The target is a bacterial response regulator from a two-component signalling system. Its sequence is: MSRILVVDDEEHIRSFFESELADEGHEVITVATGLRLVERIESIQPEVVILDIKLVDSDGLDLLQEIREFYPDLSVILCSAYDSFRFEPKAMAADYYVIKSCDLSELKTKVEWALEANSVTRQPDTEGIRSTDRPSMDT

The starting design is a 65-residue minibinder with two helices: SARALLRLHGRIKRYIFRLWFRWIRIFAAKRPGDEAAQREADELHREMLRQKELRLRAFLAAVAQ

The two are predicted to dock like this:
Amino acid sequence: MSRILVVDDEEHIRSFFESELADEGHEVITVATGLRLVERIESIQPEVVILDIKLVDSDGLDLLQEIREFYPDLSVILCSAYDSFRFEPKAMAADYYVIKSCDLSELKTKVEWALEANSVTRQPDTEGIRSTDRPSMDT
Amino acid sequence: SARALLRLHGRIKRYIFRLWFRWIRIFAAKRPGDEAAQREADELHREMLRQKELRLRAFLAAVAQ
């Protein structure tokens, strides 16, 4: 039911994630490159982005920054072979961080968490302001 | 209630991103040796880590309902 964008430059990873997430009932779109990712997000309109940090053409942490400038509420899951980026300041703008593994249980769980949180955000009560830092009174 | 905890989870997310945007501006503008800018960046980072833990706890509490 939900559209997921997978950004990973390794074809075997893209095929694996696509197959496993499609088995969960998601519509999965994969891209091999981080180039023009914001434009692709605008076209694809995904509910969740699964973003590899180490791309041959890009740094996924820099792409995350670019995404947040345009899509402050979009759910982003960083996916990496390495745990070393998990607590870096640049990684803090992701909703979740998942280690690449042949067992996708954690990834599937985080996708479900992101989608559940999206449903509350899409029906906001009084907290619906998306990206605006509220006051600039001291500036 | 589970819904209230999910609203808190979402509110914490937006707060983390406000801190993160402040961090990014400092990181982009700071110069080597600017100790005040570095201290502010470090404080923001520590607060973001604290808030990520709180966000996780709010979500797990909501699911446990």

The site combines helix, loop and strand. One part is formed by the target's helical Q65, R68 and E69 and the following loop, which carries P72 and D73. Another runs from F87 to Y96 and includes the nonpolar P89, M92 and A93 and the acidic D95. A further target helix supplies W113, E116, A117 and V120. All structures and binding outcomes described here are computed predictions, and none has been measured.

## Mutant 1: R55A

In the starting design, R55 on the binder's second helix forms a salt bridge with the target's D95 and hydrogen-bonds to its backbone. With alanine there, the binder is predicted to bind more tightly, and this mutant becomes the running best.

A55 has no stable contact, and the pose shifts. The binder's K13 moves away from the like-charged target R68, but also loses its hydrogen bond to the target's D73 backbone. The gain may come from this repositioning, since the lost contacts at position 55 do not explain it.

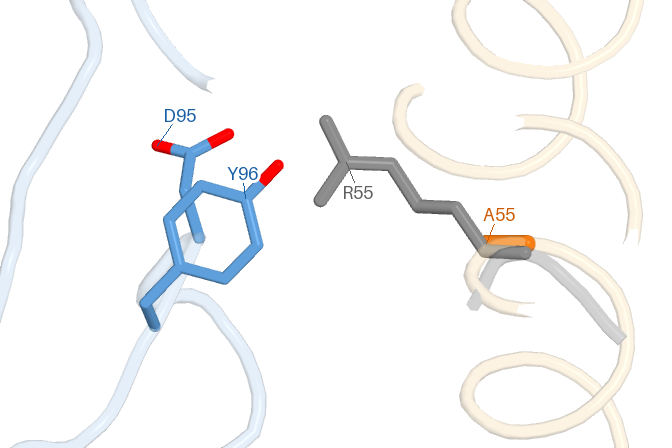
R55A is shown with target D95 and Y96, with the old side chain in gray, the new one in orange and the target's residues in blue. Each close-up shows one of several predicted models, with close polar atoms joined by dashes; the text goes by what most predictions agree on, which may be fewer bonds.

## Mutant 2: W23F

W23, on the binder's first helix, rests against the target's P89 and K90. The modelled interface deteriorates when it becomes phenylalanine, so tryptophan stays.

F23 reaches only P89, and the binder's I24 loses contact with target Q65. The smaller ring probably cannot cover as much of this surface as the indole does.

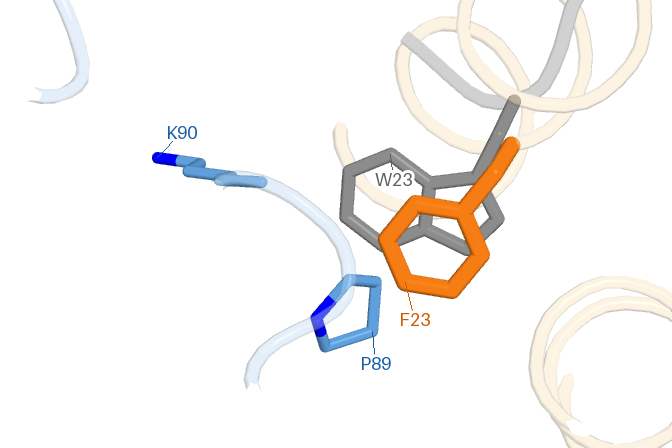
W23F is shown beside target P89 and K90.

## Mutant 3: W20V

Valine replaces W20, a first-helix residue that touches target Q65, R68, K90, M92 and A93 and hydrogen-bonds to the backbone of P89 and K90. The mutant is predicted to bind far more tightly and becomes the running best.

V20 touches only the target's nonpolar M92 and A93. Elsewhere on the binder, R14 gains a salt bridge with target D73, I16 meets M92 and I24 meets K90, while K52 loses a hydrogen bond to the M92 backbone. A plausible reading is that tryptophan, despite its many contacts, holds the helix off the surface, whereas valine lets its neighbours settle in.

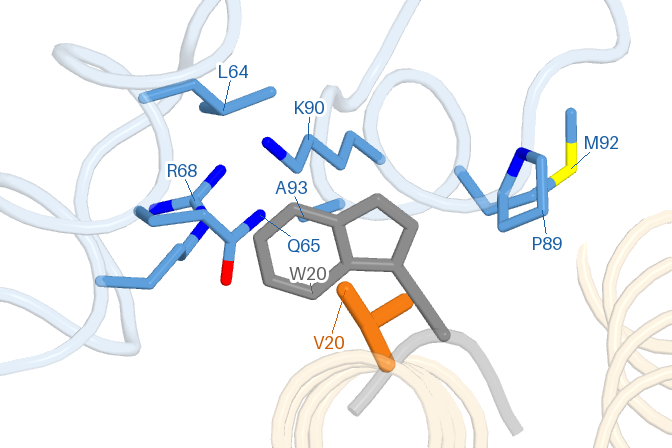
W20V is shown among target residues including Q65, R68, P89, K90, M92 and A93.

## Mutant 4: F17I

F17, on the binder's first helix, lies against target R68, P72 and A93. Substituting isoleucine improves the modelled interface, and F17I joins R55A and W20V in the running best.

I17 keeps the same partners. The binder's K13 and K52 gain hydrogen bonds to the target backbone at L74 and D95 respectively, and its L56 makes contact with target W113. The more compact side chain seems to fill the same spot while allowing both helices a closer fit.

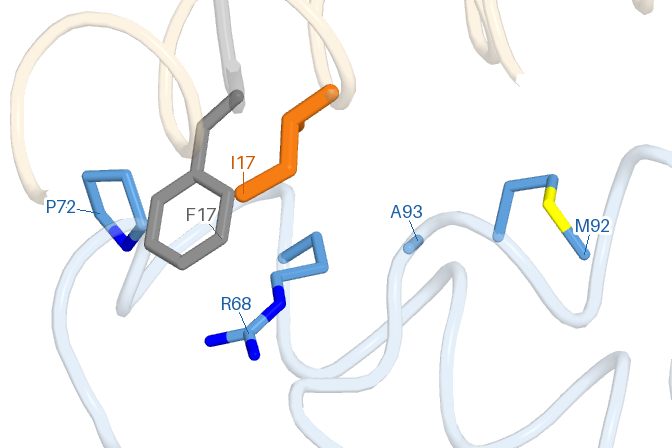
F17I is shown with target R68, P72, M92 and A93.

## Mutant 5: R3E

This substitution reverses the charge of R3, which sits near the binder's N-terminus without a lasting target contact. Predicted binding is about the same, and the running best keeps arginine.

E3 touches target V120 but forms no salt bridge, which suggests that charge matters little here.

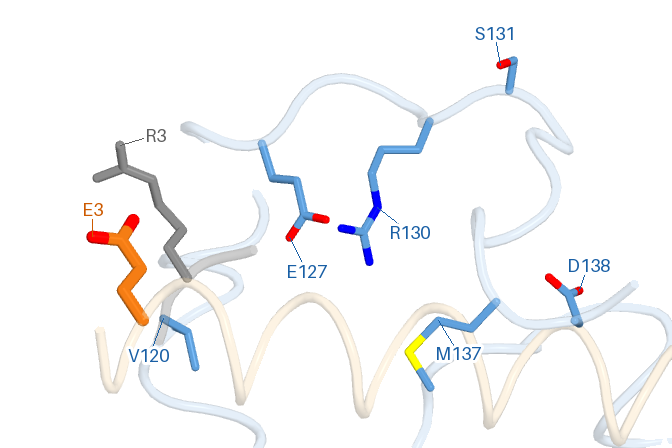
R3E is shown with target residues including V120, E127 and R130.

## Mutant 6: A4L

The binder's A4, early in the first helix, has no consistent partner on the target. Leucine leaves the modelled interface essentially unchanged and is not carried forward.

L4 finds no partner either, so its added hydrophobic surface apparently goes unused.

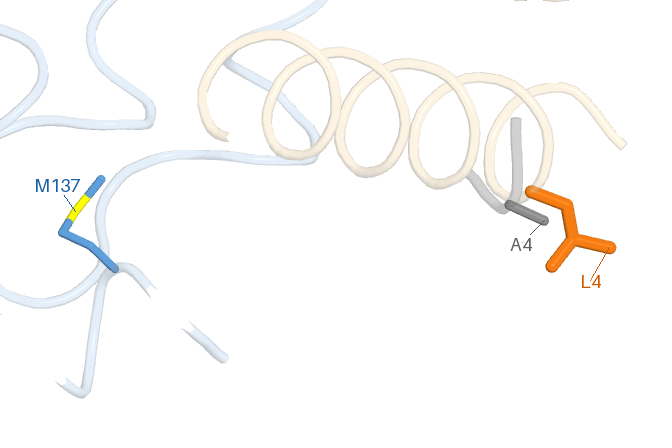
A4L is shown with target M137.

## Mutant 7: F59Q

F59, late in the binder's second helix, contacts target W113, E116 and A117. With glutamine in its place, the binder is predicted to bind about as tightly, and the running best stands.

Q59 stays against W113 and hydrogen-bonds to target Y96. The binder's L6 and V63 pick up target E116 and W113 respectively, and its K52 bonds to the target's M92 backbone. These additions may offset the loss of the aromatic ring.

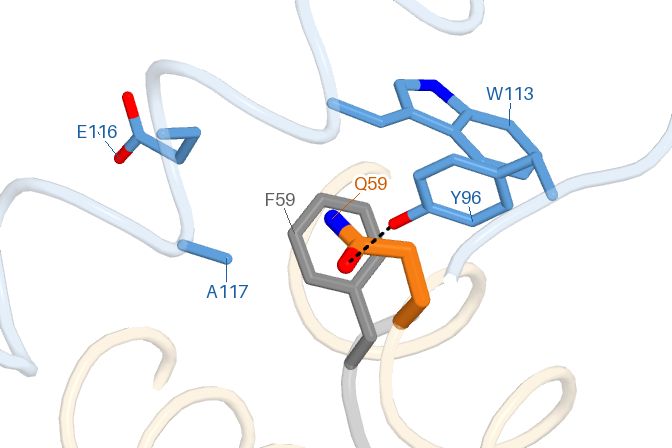
F59Q is shown with target Y96, W113, E116 and A117.

## Mutant 8: R7A

R7, on the binder's first helix, leans on target V120. Trimming it to alanine makes no appreciable difference to predicted binding, and R7 is retained.

A7 has no persistent contact with the target, so the arginine's contact with V120 probably contributes little.

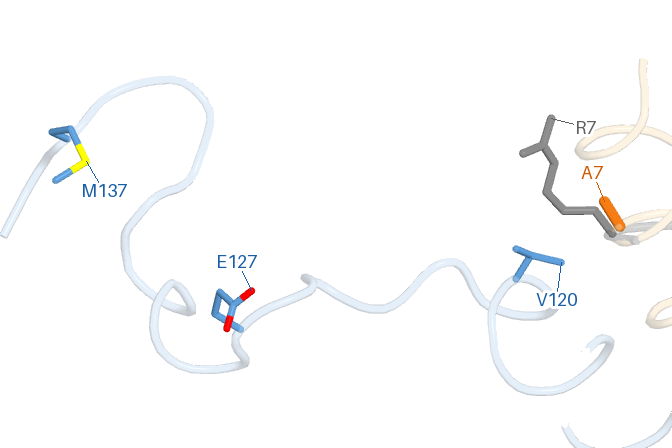
R7A is shown with target V120, E127 and M137.

## Mutant 9: I24N

Asparagine replaces I24, which lies on the binder's first helix against target Q65 and K90. The modelled interface holds about level, and isoleucine stays.

N24 exchanges that packing for a hydrogen bond to Q65. The binder's F21 loses target Q65, and its F59 loses target A117. An amide is a natural partner for glutamine, and the new bond may make up for the lost packing.

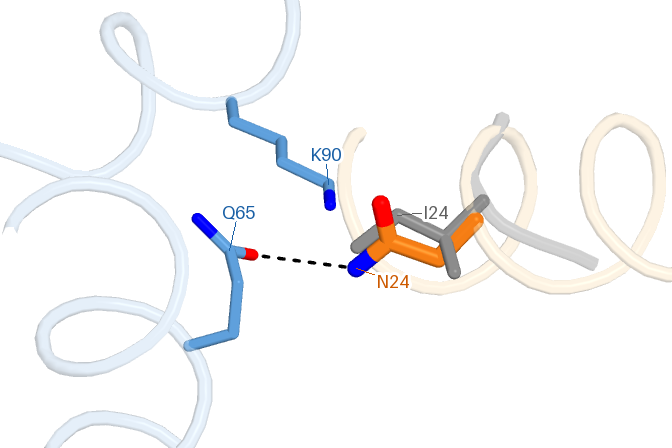
I24N is shown beside target Q65 and K90.

## Mutant 10: R7K

The binder's R7, in contact with target V120, now becomes lysine, which keeps the positive charge. This mutant is predicted to bind much like the running best and does not replace it.

K7 also touches V120. Since alanine does as well without the charge or the contact, neither appears important.

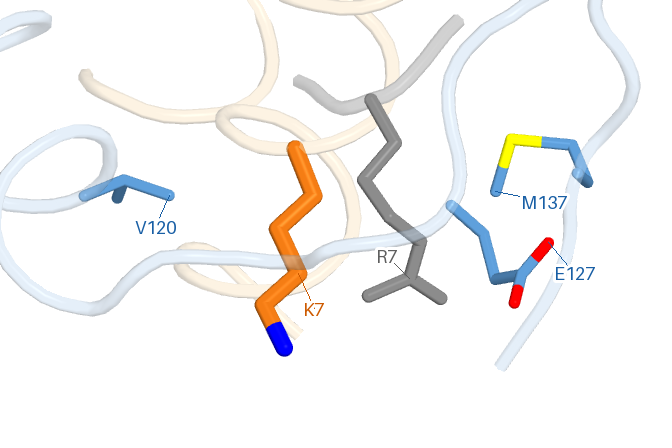
R7K is shown with target V120, E127 and M137.

## Mutant 11: K13Y

In the running best, K13 on the first helix forms a salt bridge with target D95, lies against D73 and D95, and hydrogen-bonds to the backbone of D73 and L74. It is also close to the target's positive R68 again. With tyrosine here, the binder is predicted to bind more weakly, so lysine is kept.

Y13 touches D95 and bonds to its backbone, but the salt bridge and the bonds to D73 and L74 are gone. The binder's K52 also loses its hydrogen bond to the D95 backbone, and its F59 loses target A117. This acidic spot likely suits a flexible, positively charged side chain better than a neutral ring, even with R68 nearby.

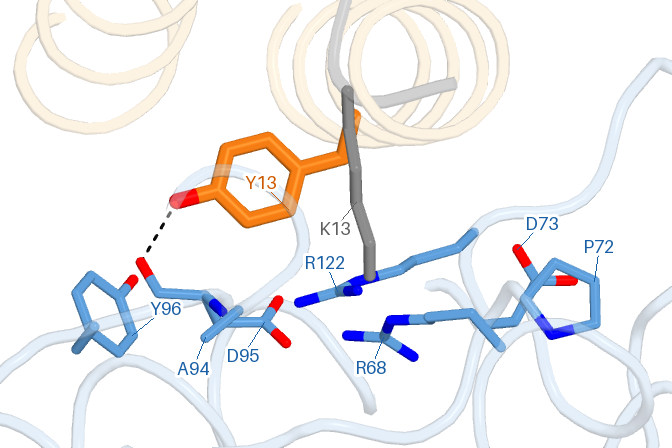
K13Y is shown among target residues including R68, D73 and D95.

## Mutant 12: A4G

Glycine takes the place of the binder's A4, which does not engage the target. Predicted binding hardly moves, and the running best keeps alanine.

G4 makes no stable contact, and the binder's F59 loses its contact with target A117. Glycine generally destabilizes helices, but any cost seems small this near the end of the chain.

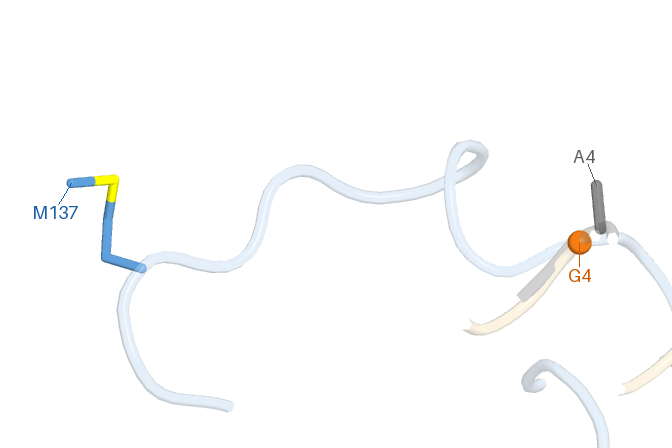
A4G is shown with target M137.

## Mutant 13: I24H

Here histidine replaces the binder's I24, which touches target Q65 and K90. The modelled interface neither improves nor deteriorates appreciably, and the substitution is not kept.

H24 lies against Q65 and hydrogen-bonds to it but does not hold K90, and the binder's F59 loses target A117. As with asparagine, a polar contact with Q65 appears to be a roughly even trade for the isoleucine's packing.

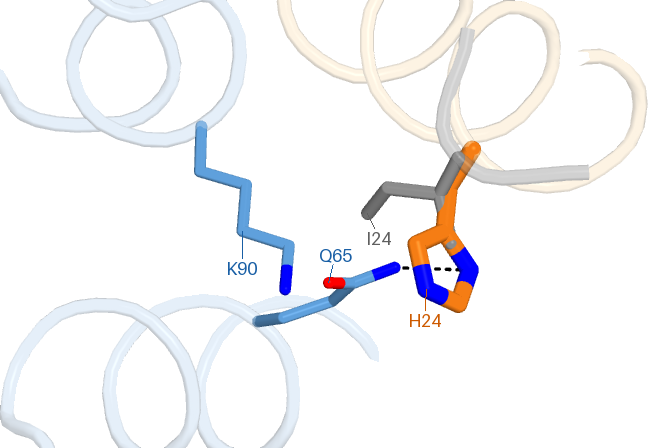
I24H is shown beside target Q65 and K90.

## Mutant 14: R3F

The binder's R3, which has no regular target partner, becomes phenylalanine. The mutant is predicted to bind about as well as the running best, which stays as it is.

F3 reaches target V120, as glutamate does. Such different side chains make this contact without benefit, so the position is probably peripheral.

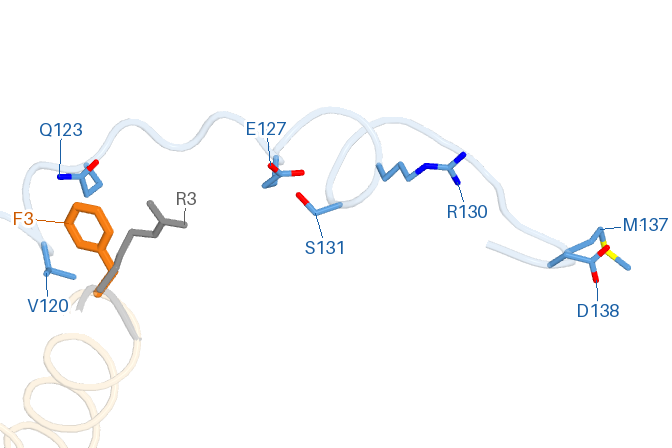
R3F is shown with target residues including V120, Q123 and E127.

## Mutant 15: F59L

Leucine replaces the binder's F59, whose ring sits against target W113, E116 and A117. The modelled interface is comparable, and phenylalanine remains.

L59 contacts target Y96 and W113, while the binder's L6 gains target E116. Phenylalanine, glutamine and leucine all reach W113, which may be why each serves about equally well.

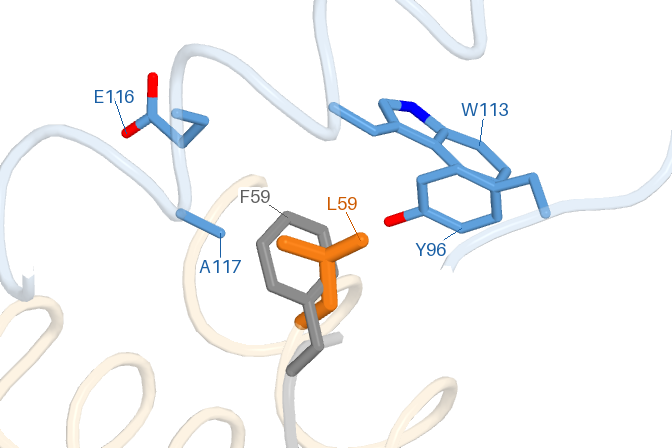
F59L is shown with target Y96, W113, E116 and A117.

## Mutant 16: L44I

L44 sits on the binder's second helix with no sustained target contact. Changing it to isoleucine leaves predicted binding about where it is, and leucine is retained.

I44 also stays clear of the target, consistent with a conservative change outside the interface.

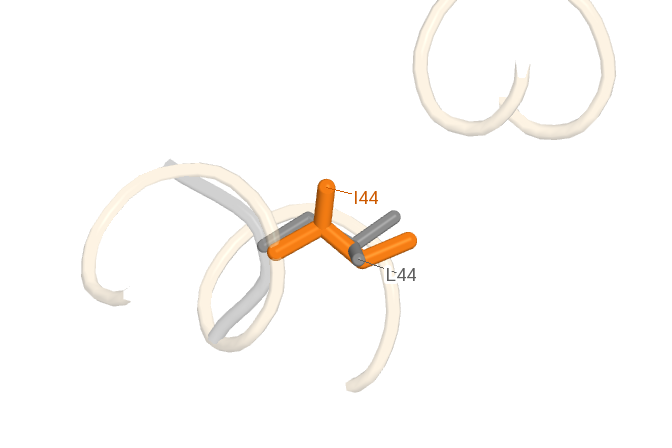
L44I is shown with no target residue close enough to be drawn.

## Mutant 17: M48W

M48, on the binder's second helix, nestles against target P89 and M92. With tryptophan there, the binder is predicted to bind far more weakly, and the running best keeps methionine.

The mutant cannot be placed reliably on the target, so its contacts are unknown. One possibility is that the large, rigid indole does not fit where the flexible methionine does.

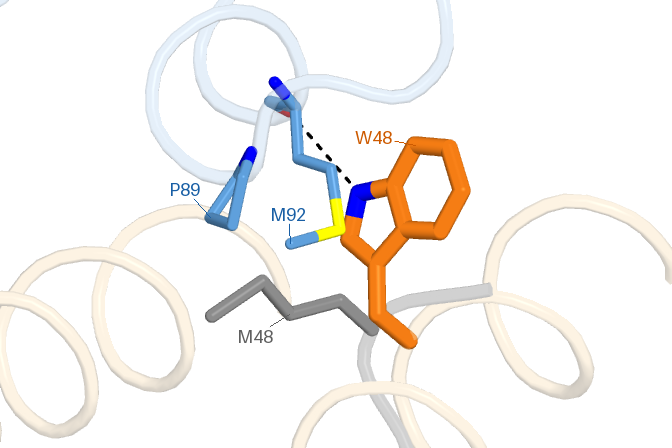
M48W is shown with target P89 and M92.

## The overall best

The best design is mutant 4, which carries R55A, W20V and F17I. It is predicted to bind far more tightly than the starting design, and its interface is modelled with confidence.

Its sequence is: SARALLRLHGRIKRYIIRLVFRWIRIFAAKRPGDEAAQREADELHREMLRQKELALRAFLAAVAQ

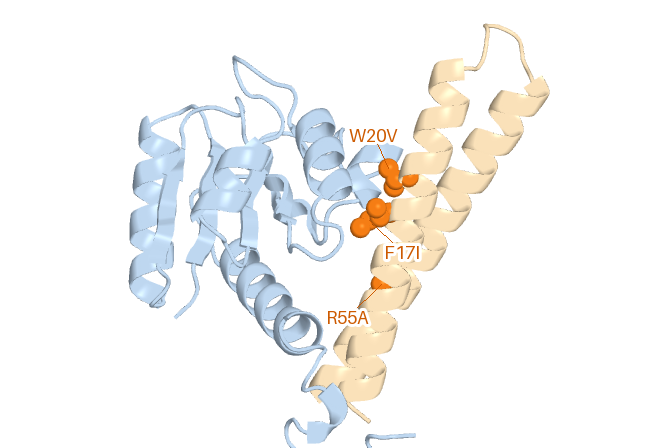
The whole final complex is shown with the target in pale blue, the binder in pale orange and the side chains that differ from the start as orange spheres.

## What this target wants from a binder

The predictions favor compact hydrophobic side chains at the centre of the interface: isoleucine at binder position 17 against target R68, P72 and A93, and valine at 20 against M92 and A93. They also favor keeping methionine at 48, against target P89 and M92. Smaller is not always better, since at binder position 23 tryptophan, which spans target P89 and K90, is preferred to phenylalanine.

Among the polar positions, lysine is favored at binder position 13, where it meets target D95 and the backbone of D73 and L74. At 55, alanine is preferred to arginine despite the arginine's salt bridge. The best model also has binder R14 paired with target D73, binder H45 and K52 bonded to the target backbone, and binder L56 and L60 against target W113, though no substitution tests these.

Binder positions 24 and 59 accept both the polar and the nonpolar side chains tried, and the substitutions at 3, 4, 7 and 44 make little predicted difference. The predictions argue against the bulky aromatics tried at 17, 20 and 48, against shrinking the ring at 23, and against trading the lysine at 13 for tyrosine.